The target is a KH domain-containing protein from the Microgenomates group, and the sequence used may represent a single domain of it.

Target sequence: MKDLLTYILEGIIEKGSFEIEENEENSHVDFKILADPAICGLIIGKGGQTIKSIQTLLRVKGKLEGKSVFVNLEEKNSVKRNFSV

The site is a helical surface that mixes nonpolar side chains with polar and basic ones. The starting design is a 66-residue minibinder that meets it with two helices.

Starting sequence: QSELEEGLEEAGELIGSFSRQLREIAESGDDEKEAARIMKLYNVALYLYNEVVEEIEKEREEALNQ

In silico complex, binder last:
Amino acid sequence: MKDLLTYILEGIIEKGSFEIEENEENSHVDFKILADPAICGLIIGKGGQTIKSIQTLLRVKGKLEGKSVFVNLEEKNSVKRNFSV
Amino acid sequence: QSELEEGLEEAGELIGSFSRQLREIAESGDDEKEAARIMKLYNVALYLYNEVVEEIEKEREEALNQ
Repeated sequence: MKDLLTYILEGIIEKGSFEIEENEENSHVDFKILADPAICGLIIGKGGQTIKSIQTLLRVKGKLEGKSVFVNLEEKNSVKRNFSV
Repeated sequence: QSELEEGLEEAGELIGSFSRQLREIAESGDDEKEAARIMKLYNVALYLYNEVVEEIEKEREEALNQ
């Protein structure tokens, strides 16, 4: 599943512009995509259509593997409120 | 079983959605980068659709033989 998510993202954005964290517990897999704010905008897409499509594709892959899958997106360095030295 | 049938519907809906988006971009002619991104997603949806079909057929075949 992580390889598929990586493949999808490399088709949308530059290699090395994102990180993927994977946490699996039992038959539940949680993916977290970390990227800078501008890159997050590309992953989200107009009206959230791109991130919703990615989530659906990974959910379908999860059904093939007998697993429940969630995909979340997070900004690497939160602007304004989480910026620190 | 019913998870796979749901997966088939979801992949099929994405295939239709991406086909519409690609048609709209072709009509506008403005954004080759967006078309390439959608084409990538479309090809993934096709791949997963076929994988789900094969798994459903495999499970059906196994049920008939067992």

The binder's first helix lies along target Ser53, Thr56, Leu57, Arg59 and Lys63. Its second runs from target Tyr7, Ile8, Gly11 and Ile12 across to target Leu4, Leu57, Val60, Lys61 and Leu64. All structures and binding outcomes here are computed, not measured. Each mutant is made from and compared with the reference, the best design so far, which is initially the starting design. Residues belong to the binder unless marked as the target's.

The mutant E3R/E55I replaces Glu3, which forms a salt bridge with target Lys63, and Glu55, which rests against target Leu64. Predicted binding deteriorates versus the reference. Arg3 lies against target Lys63 and hydrogen-bonds to its backbone, while Ile55 only grazes target Leu64. Glu51 gains a salt bridge to target Lys61, and Glu10 leaves target Thr56. This mutant alone cannot assign the loss to either replacement.

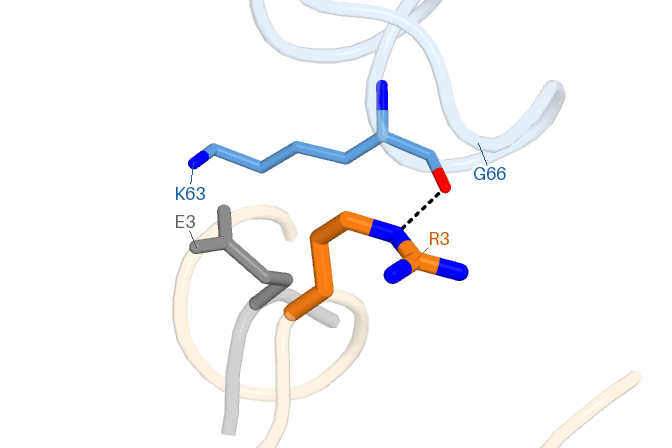
E3R beside target Lys63 and Gly66, with the old side chain gray, the new one orange and target residues blue. These views use one predicted model apiece and draw its polar contacts as dashes; the description keeps to bonds found in a majority of the models.

L41V/E51I changes Leu41, which brushes target Ile8, Ile12, Thr50 and Leu57, and Glu51, which contacts target Leu64. The pair is expected to weaken the complex greatly. Val41 remains loosely engaged and Ile51 keeps target Leu64, but Leu48 loses target Lys61 and Glu10 loses target Thr56, despite new hydrogen bonds elsewhere. Both new side chains are β-branched, which may strain the second helix.

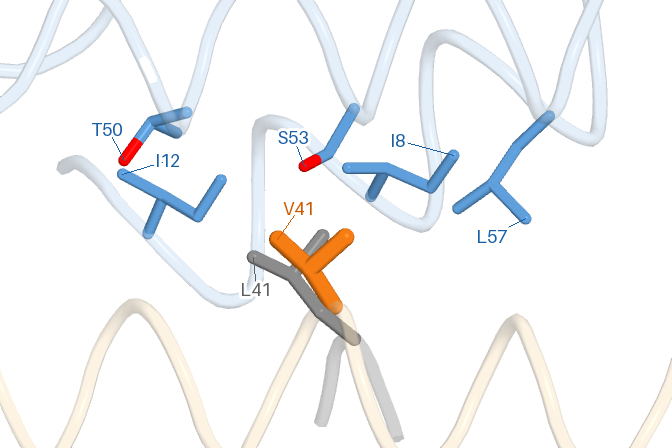
L41V among target Ile8, Ile12, Thr50, Ser53 and Leu57.

E3R alone reverses the charge of the glutamate paired with target Lys63. Judged against the reference, it confers essentially no change in predicted binding. A hydrogen bond to that lysine's backbone replaces the salt bridge. The earlier loss with E3R/E55I therefore probably involves E55I, alone or in combination.

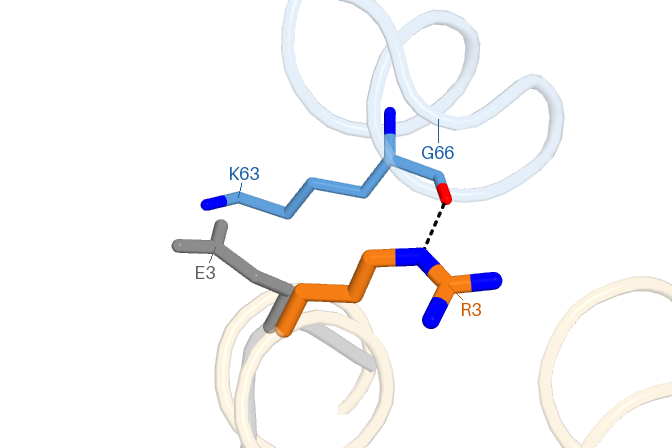
E3R as a single replacement, with target Lys63 and Gly66.

A11L enlarges Ala11, which just reaches target Val60. Modelled binding holds steady. Leu11 settles against that valine and Leu4 gains target Lys63, but Leu48 loses target Val60, Glu6 its salt bridge to target Lys63, and Glu10 its contact with target Thr56. The gains and losses plausibly cancel.

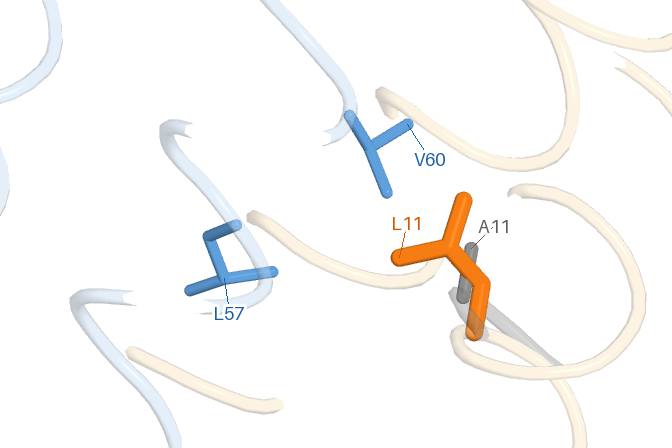
A11L near target Leu57 and Val60.

G7L/L14V alters Gly7, marginally in contact with target Val60 and Lys63, and Leu14, which lies across target Ser53, Thr56 and Leu57. The complex is expected to be much weaker. Leu7 engages both of the glycine's neighbors, but Val14 no longer reaches target Ser53, and Leu4, Glu6 and Glu10 each lose contacts. Added bulk at one position and reduced reach at the other may unseat the first helix.

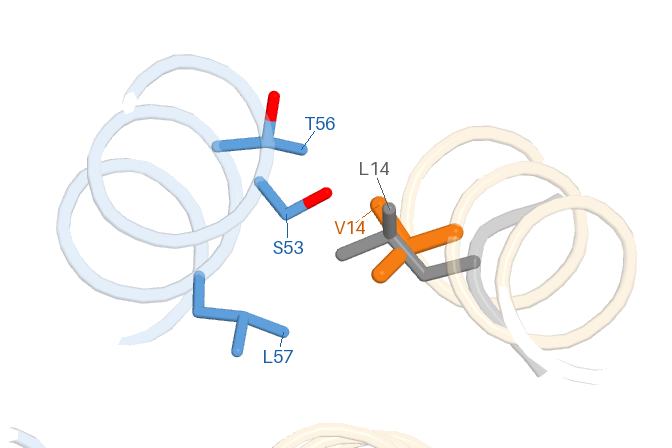
L14V facing target Ser53, Thr56 and Leu57.

E3D shortens the acidic side chain that pairs with target Lys63. Against the reference, computed binding is about the same. Asp3 scarcely reaches the lysine, again suggesting that this salt bridge is dispensable.

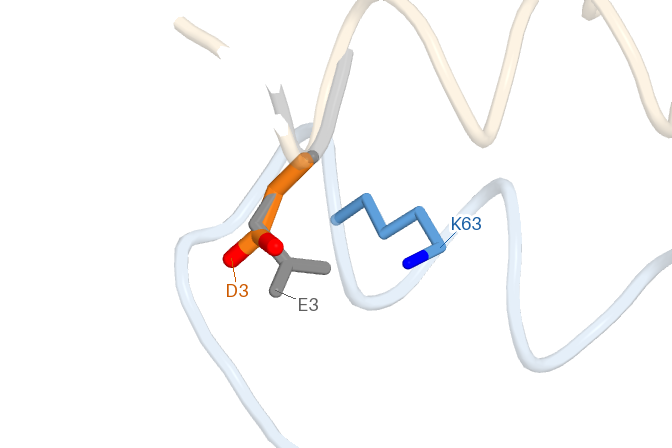
E3D beside target Lys63.

G7A adds a methyl group where Gly7 skims target Val60 and Lys63. Predicted binding holds steady. Ala7 rests against both, and Glu10 gains a salt bridge to target Lys63. There appears to be room for a small side chain, but little reward for it.

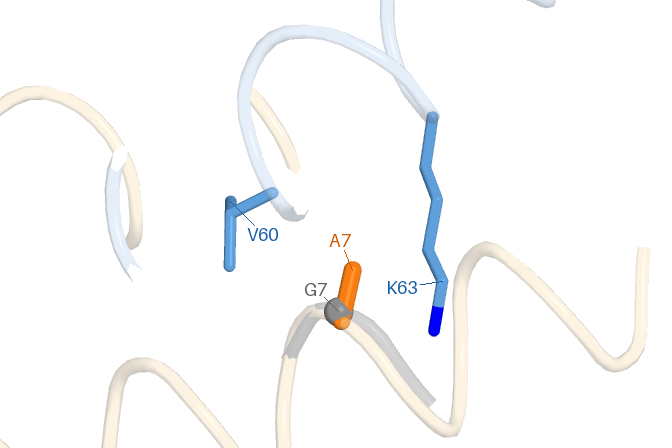
G7A near target Val60 and Lys63.

E10L replaces Glu10, which contacts target Thr56 and forms a salt bridge with target Arg59. It is expected to leave the strength of the complex unchanged. Leu10 keeps the threonine contact, while Glu6 lies closer against target Lys63 and Ala11 against target Val60. This packing may offset the lost ion pair, or the pair may contribute little.

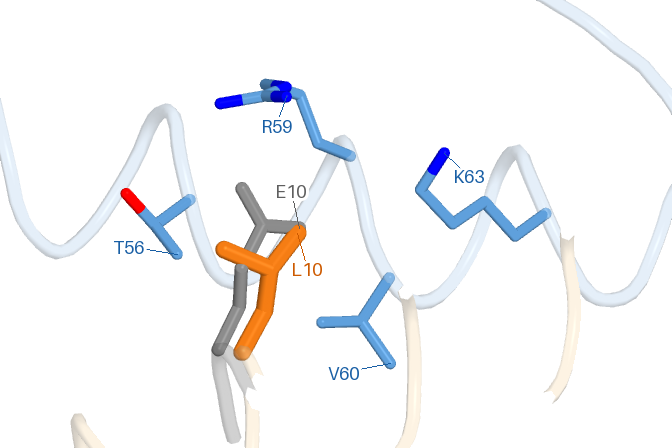
E10L with target Thr56, Arg59, Val60 and Lys63.

A45L/L48F enlarges Ala45, which grazes target Leu57, and Leu48, which sits among target Leu4, Leu57, Val60 and Lys61. Judged against the reference, it confers sharply diminished predicted binding. Leu45 presses on target Leu57, but Leu14 loses that residue, Phe48 loses target Val60, and the Glu6 salt bridge breaks. Although Leu41 and Val52 gain contacts, the extra volume probably crowds the center of the interface.

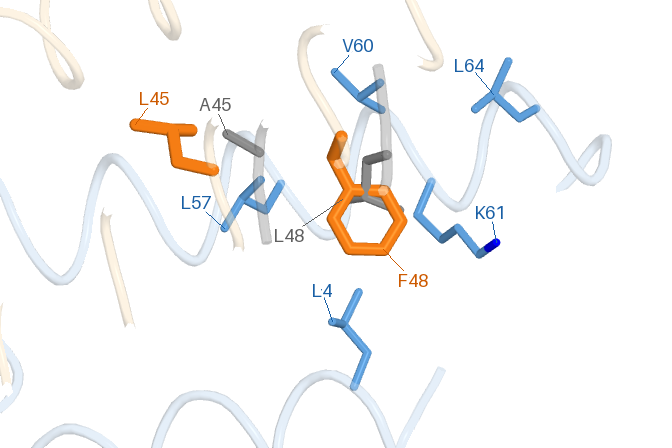
L48F and A45L with target Leu4, Leu57, Val60, Lys61 and Leu64.

F18V removes the aromatic ring that lies against target Ser53. Modelled binding deteriorates. Val18 makes no lasting target contact and Glu10 leaves target Thr56, although Leu41 takes up target Ser53 and Gln21 hydrogen-bonds to target Gln49. Valine is likely too short to span the gap, and it is also a poorer helix former.

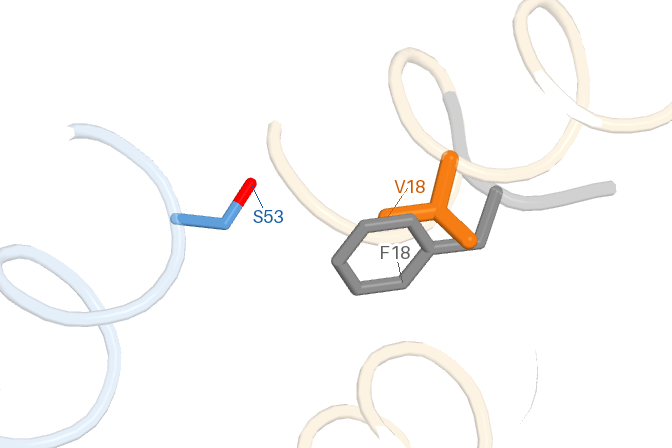
F18V opposite target Ser53.

L14W/L48W puts tryptophan in place of Leu14, on target Ser53, Thr56 and Leu57, and of Leu48, on target Leu4, Leu57, Val60 and Lys61. It is expected to weaken the complex severely. The binder cannot be placed reliably, so its new contacts are unknown. The indole rings may be too large for the site, though their separate effects are unresolved.

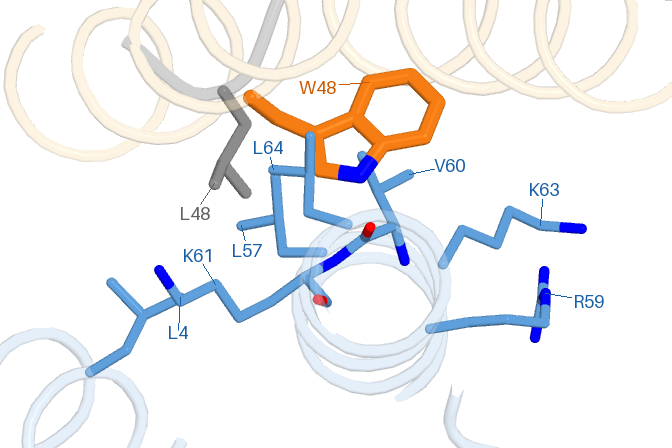
L48W, with the mutant laid onto the earlier design's pose, near target Leu4, Leu57, Val60, Lys61 and Leu64.

L14T/L41Q introduces polar side chains at Leu14, which covers target Ser53, Thr56 and Leu57, and at Leu41, which lightly meets target Ile8, Ile12, Thr50 and Leu57. Relative to the reference, predicted binding is greatly diminished. Thr14 only skims target Thr56 and Leu57, Gln41 rests on target Ile8, and Glu10 and Glu55 lose packing contacts. Reduced nonpolar coverage and the cost of burying polar groups are both plausible causes.

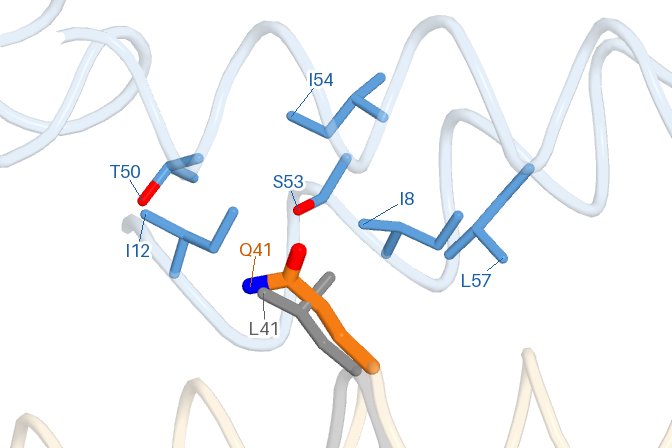
L41Q among target Ile8, Ile12, Thr50, Ser53, Ile54 and Leu57.

Q21L/V52Q changes Gln21, at the edge of target Gln49, and Val52, which contacts target Leu64. Computed binding deteriorates markedly. Leu21 remains peripheral, and Gln52 touches target Val60 as well as target Leu64, so the contacts do not explain the loss. One possibility is that the Gln52 amide lacks hydrogen-bond partners between these nonpolar residues.

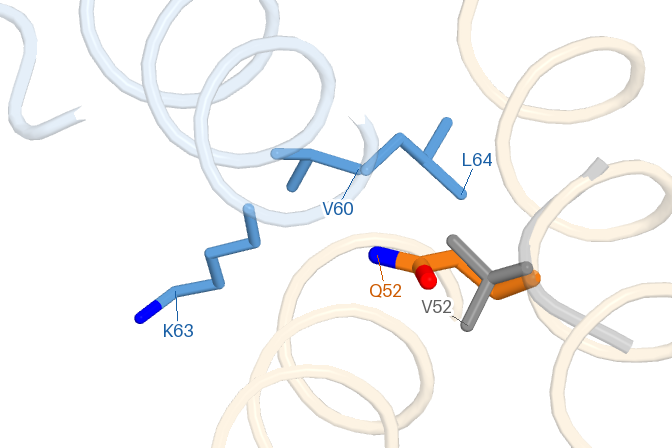
V52Q near target Val60, Lys63 and Leu64.

K40H replaces Lys40, which lies along target Tyr7 and Gly11. It is expected to strengthen the complex, and this mutant becomes the reference. His40 keeps those contacts, adds target Ile8, and hydrogen-bonds to the backbone of target Tyr7 and Ile8. The compact ring probably suits the shallow surface beside the target's glycine, where the main chain is accessible.

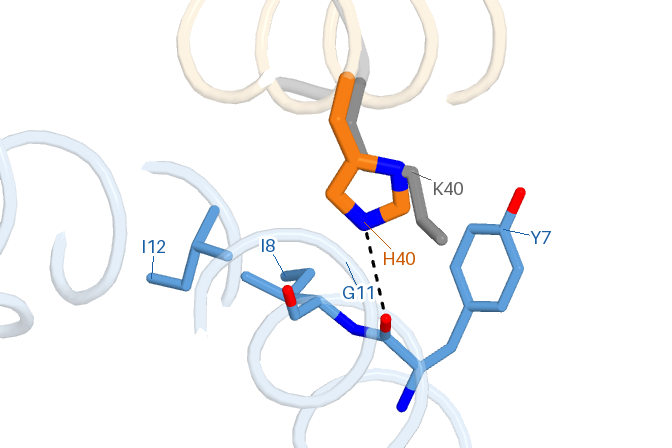
K40H with target Tyr7, Ile8, Gly11 and Ile12.

E62A, made with His40 in place, truncates a glutamate that has no persistent target contact. Judged against the new reference, it confers no appreciable change in predicted binding. Ala62 is likewise clear of the interface, which presumably accounts for the result.

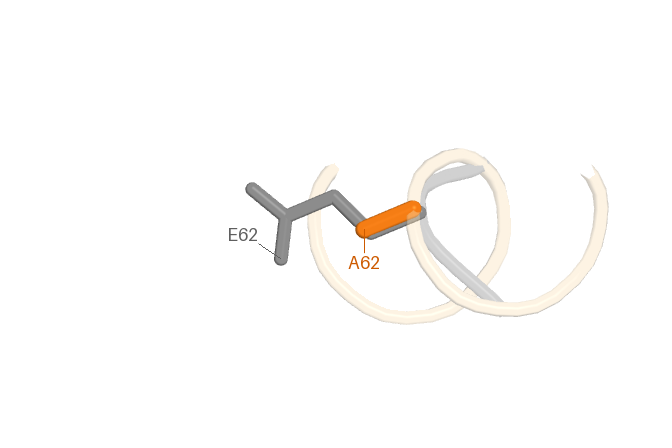
E62A, with no target residue close enough to be drawn.

E3P/E13D changes Glu3, the salt-bridge partner of target Lys63, and Glu13, which does not engage the target. Predicted binding improves, and both replacements join K40H in the reference. Pro3 rests against target Lys63, Glu10 gains a salt bridge to it, and Asp13 stays off the interface. Proline is well tolerated at the start of a helix and may order this end, but the pair does not isolate its effect.

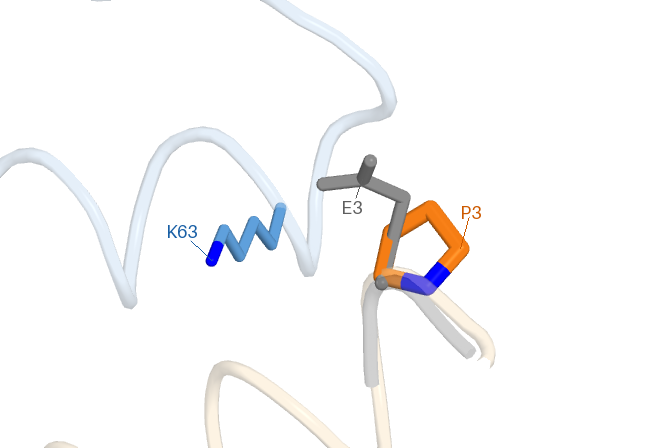
E3P beside target Lys63.

P3T exchanges the proline resting on target Lys63 for threonine, retaining Asp13. It is expected to weaken the complex. Thr3 touches the same lysine, so contacts alone offer no explanation. The result supports a role for proline itself, perhaps through its rigid backbone.

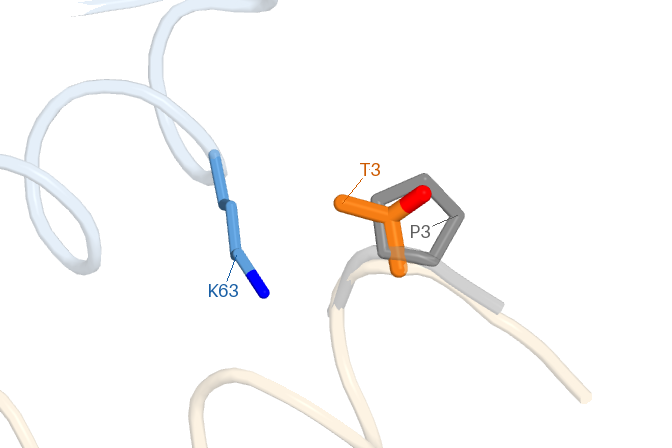
P3T beside target Lys63.

E10Q/F18L alters Glu10, now paired with target Arg59 and Lys63, and Phe18, which lies on target Ser53. Against the reference, modelled binding is about the same. Gln10 loses the salt bridges, Leu18 only brushes the serine, and Pro3 and Glu51 lose packing contacts, while Ala11 gains target Val60. As with E10L, the charge seems optional, and leucine may preserve more reach and helicity at position 18 than valine does.

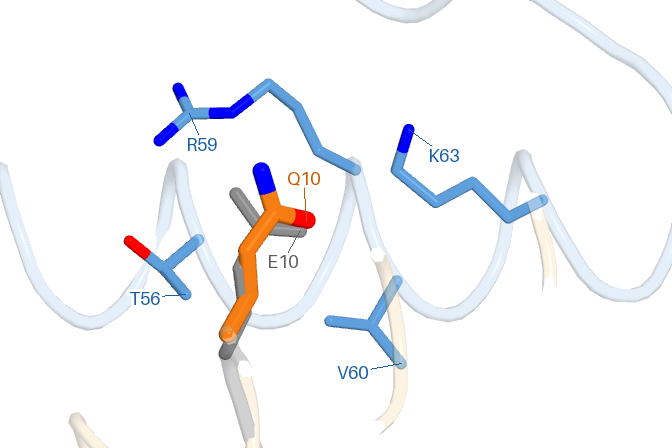
E10Q with target Thr56, Arg59, Val60 and Lys63.

A45M lengthens Ala45, which lightly touches target Leu57. Predicted binding deteriorates sharply. Met45 contacts target Thr56 and Leu57, and Leu41 gains target Leu57, but Pro3 loses target Lys63. Consistent with A45L/L48F, a large side chain here probably wedges into a close-fitting region, adding contacts at the expense of overall fit.

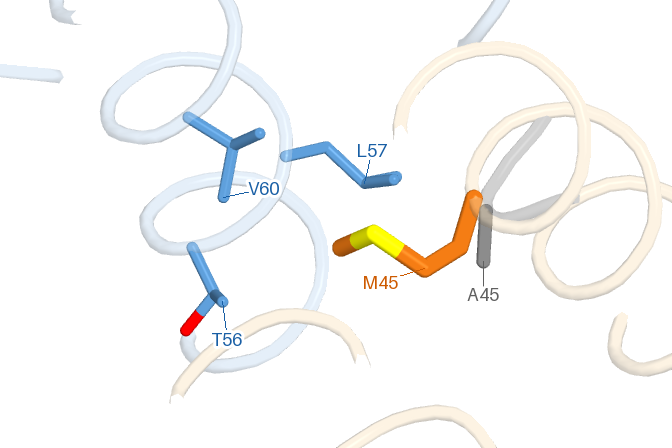
A45M facing target Thr56, Leu57 and Val60.

The best design overall is E3P/E13D/K40H. It is predicted to bind far better than the starting design, and its interface is modelled with confidence.

Final sequence: QSPLEEGLEEAGDLIGSFSRQLREIAESGDDEKEAARIMHLYNVALYLYNEVVEEIEKEREEALNQ

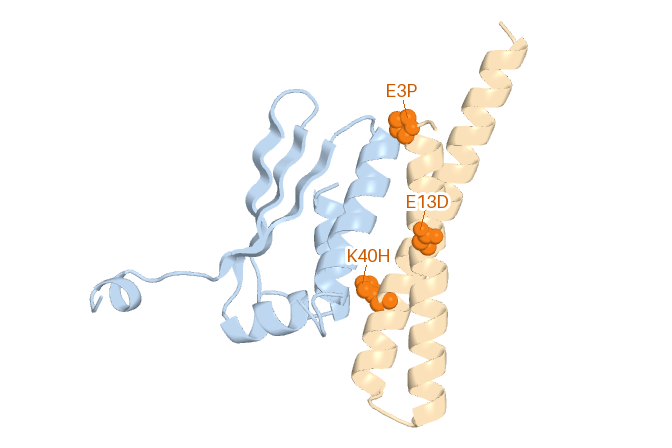
The whole final complex, with the target pale blue, the binder pale orange and the E3P/E13D/K40H side chains as orange spheres.

For this target, the predictions favor a core of moderately sized aliphatic side chains: Leu14, Val44 and Leu48 around target Leu57, flanked by Leu41 at target Ile12 and Val52 at target Leu64. That reading rests on contacts and paired replacements, and Val44 is untested. Single replacements more directly support histidine at position 40 against the backbone of target Tyr7 and Ile8, proline at position 3, and a small residue at position 45. Position 18 favors phenylalanine over valine, with leucine apparently tolerated.

The salt bridges from positions 3 and 10 to the target's basic residues appear dispensable, whereas Glu55 beside target Leu64 seems worth retaining. The predictions argue against bulk at position 45 and, with less certainty about individual positions, against large aromatics at 14 and 48, shorter side chains at 14 and 41, and polar groups within the nonpolar core.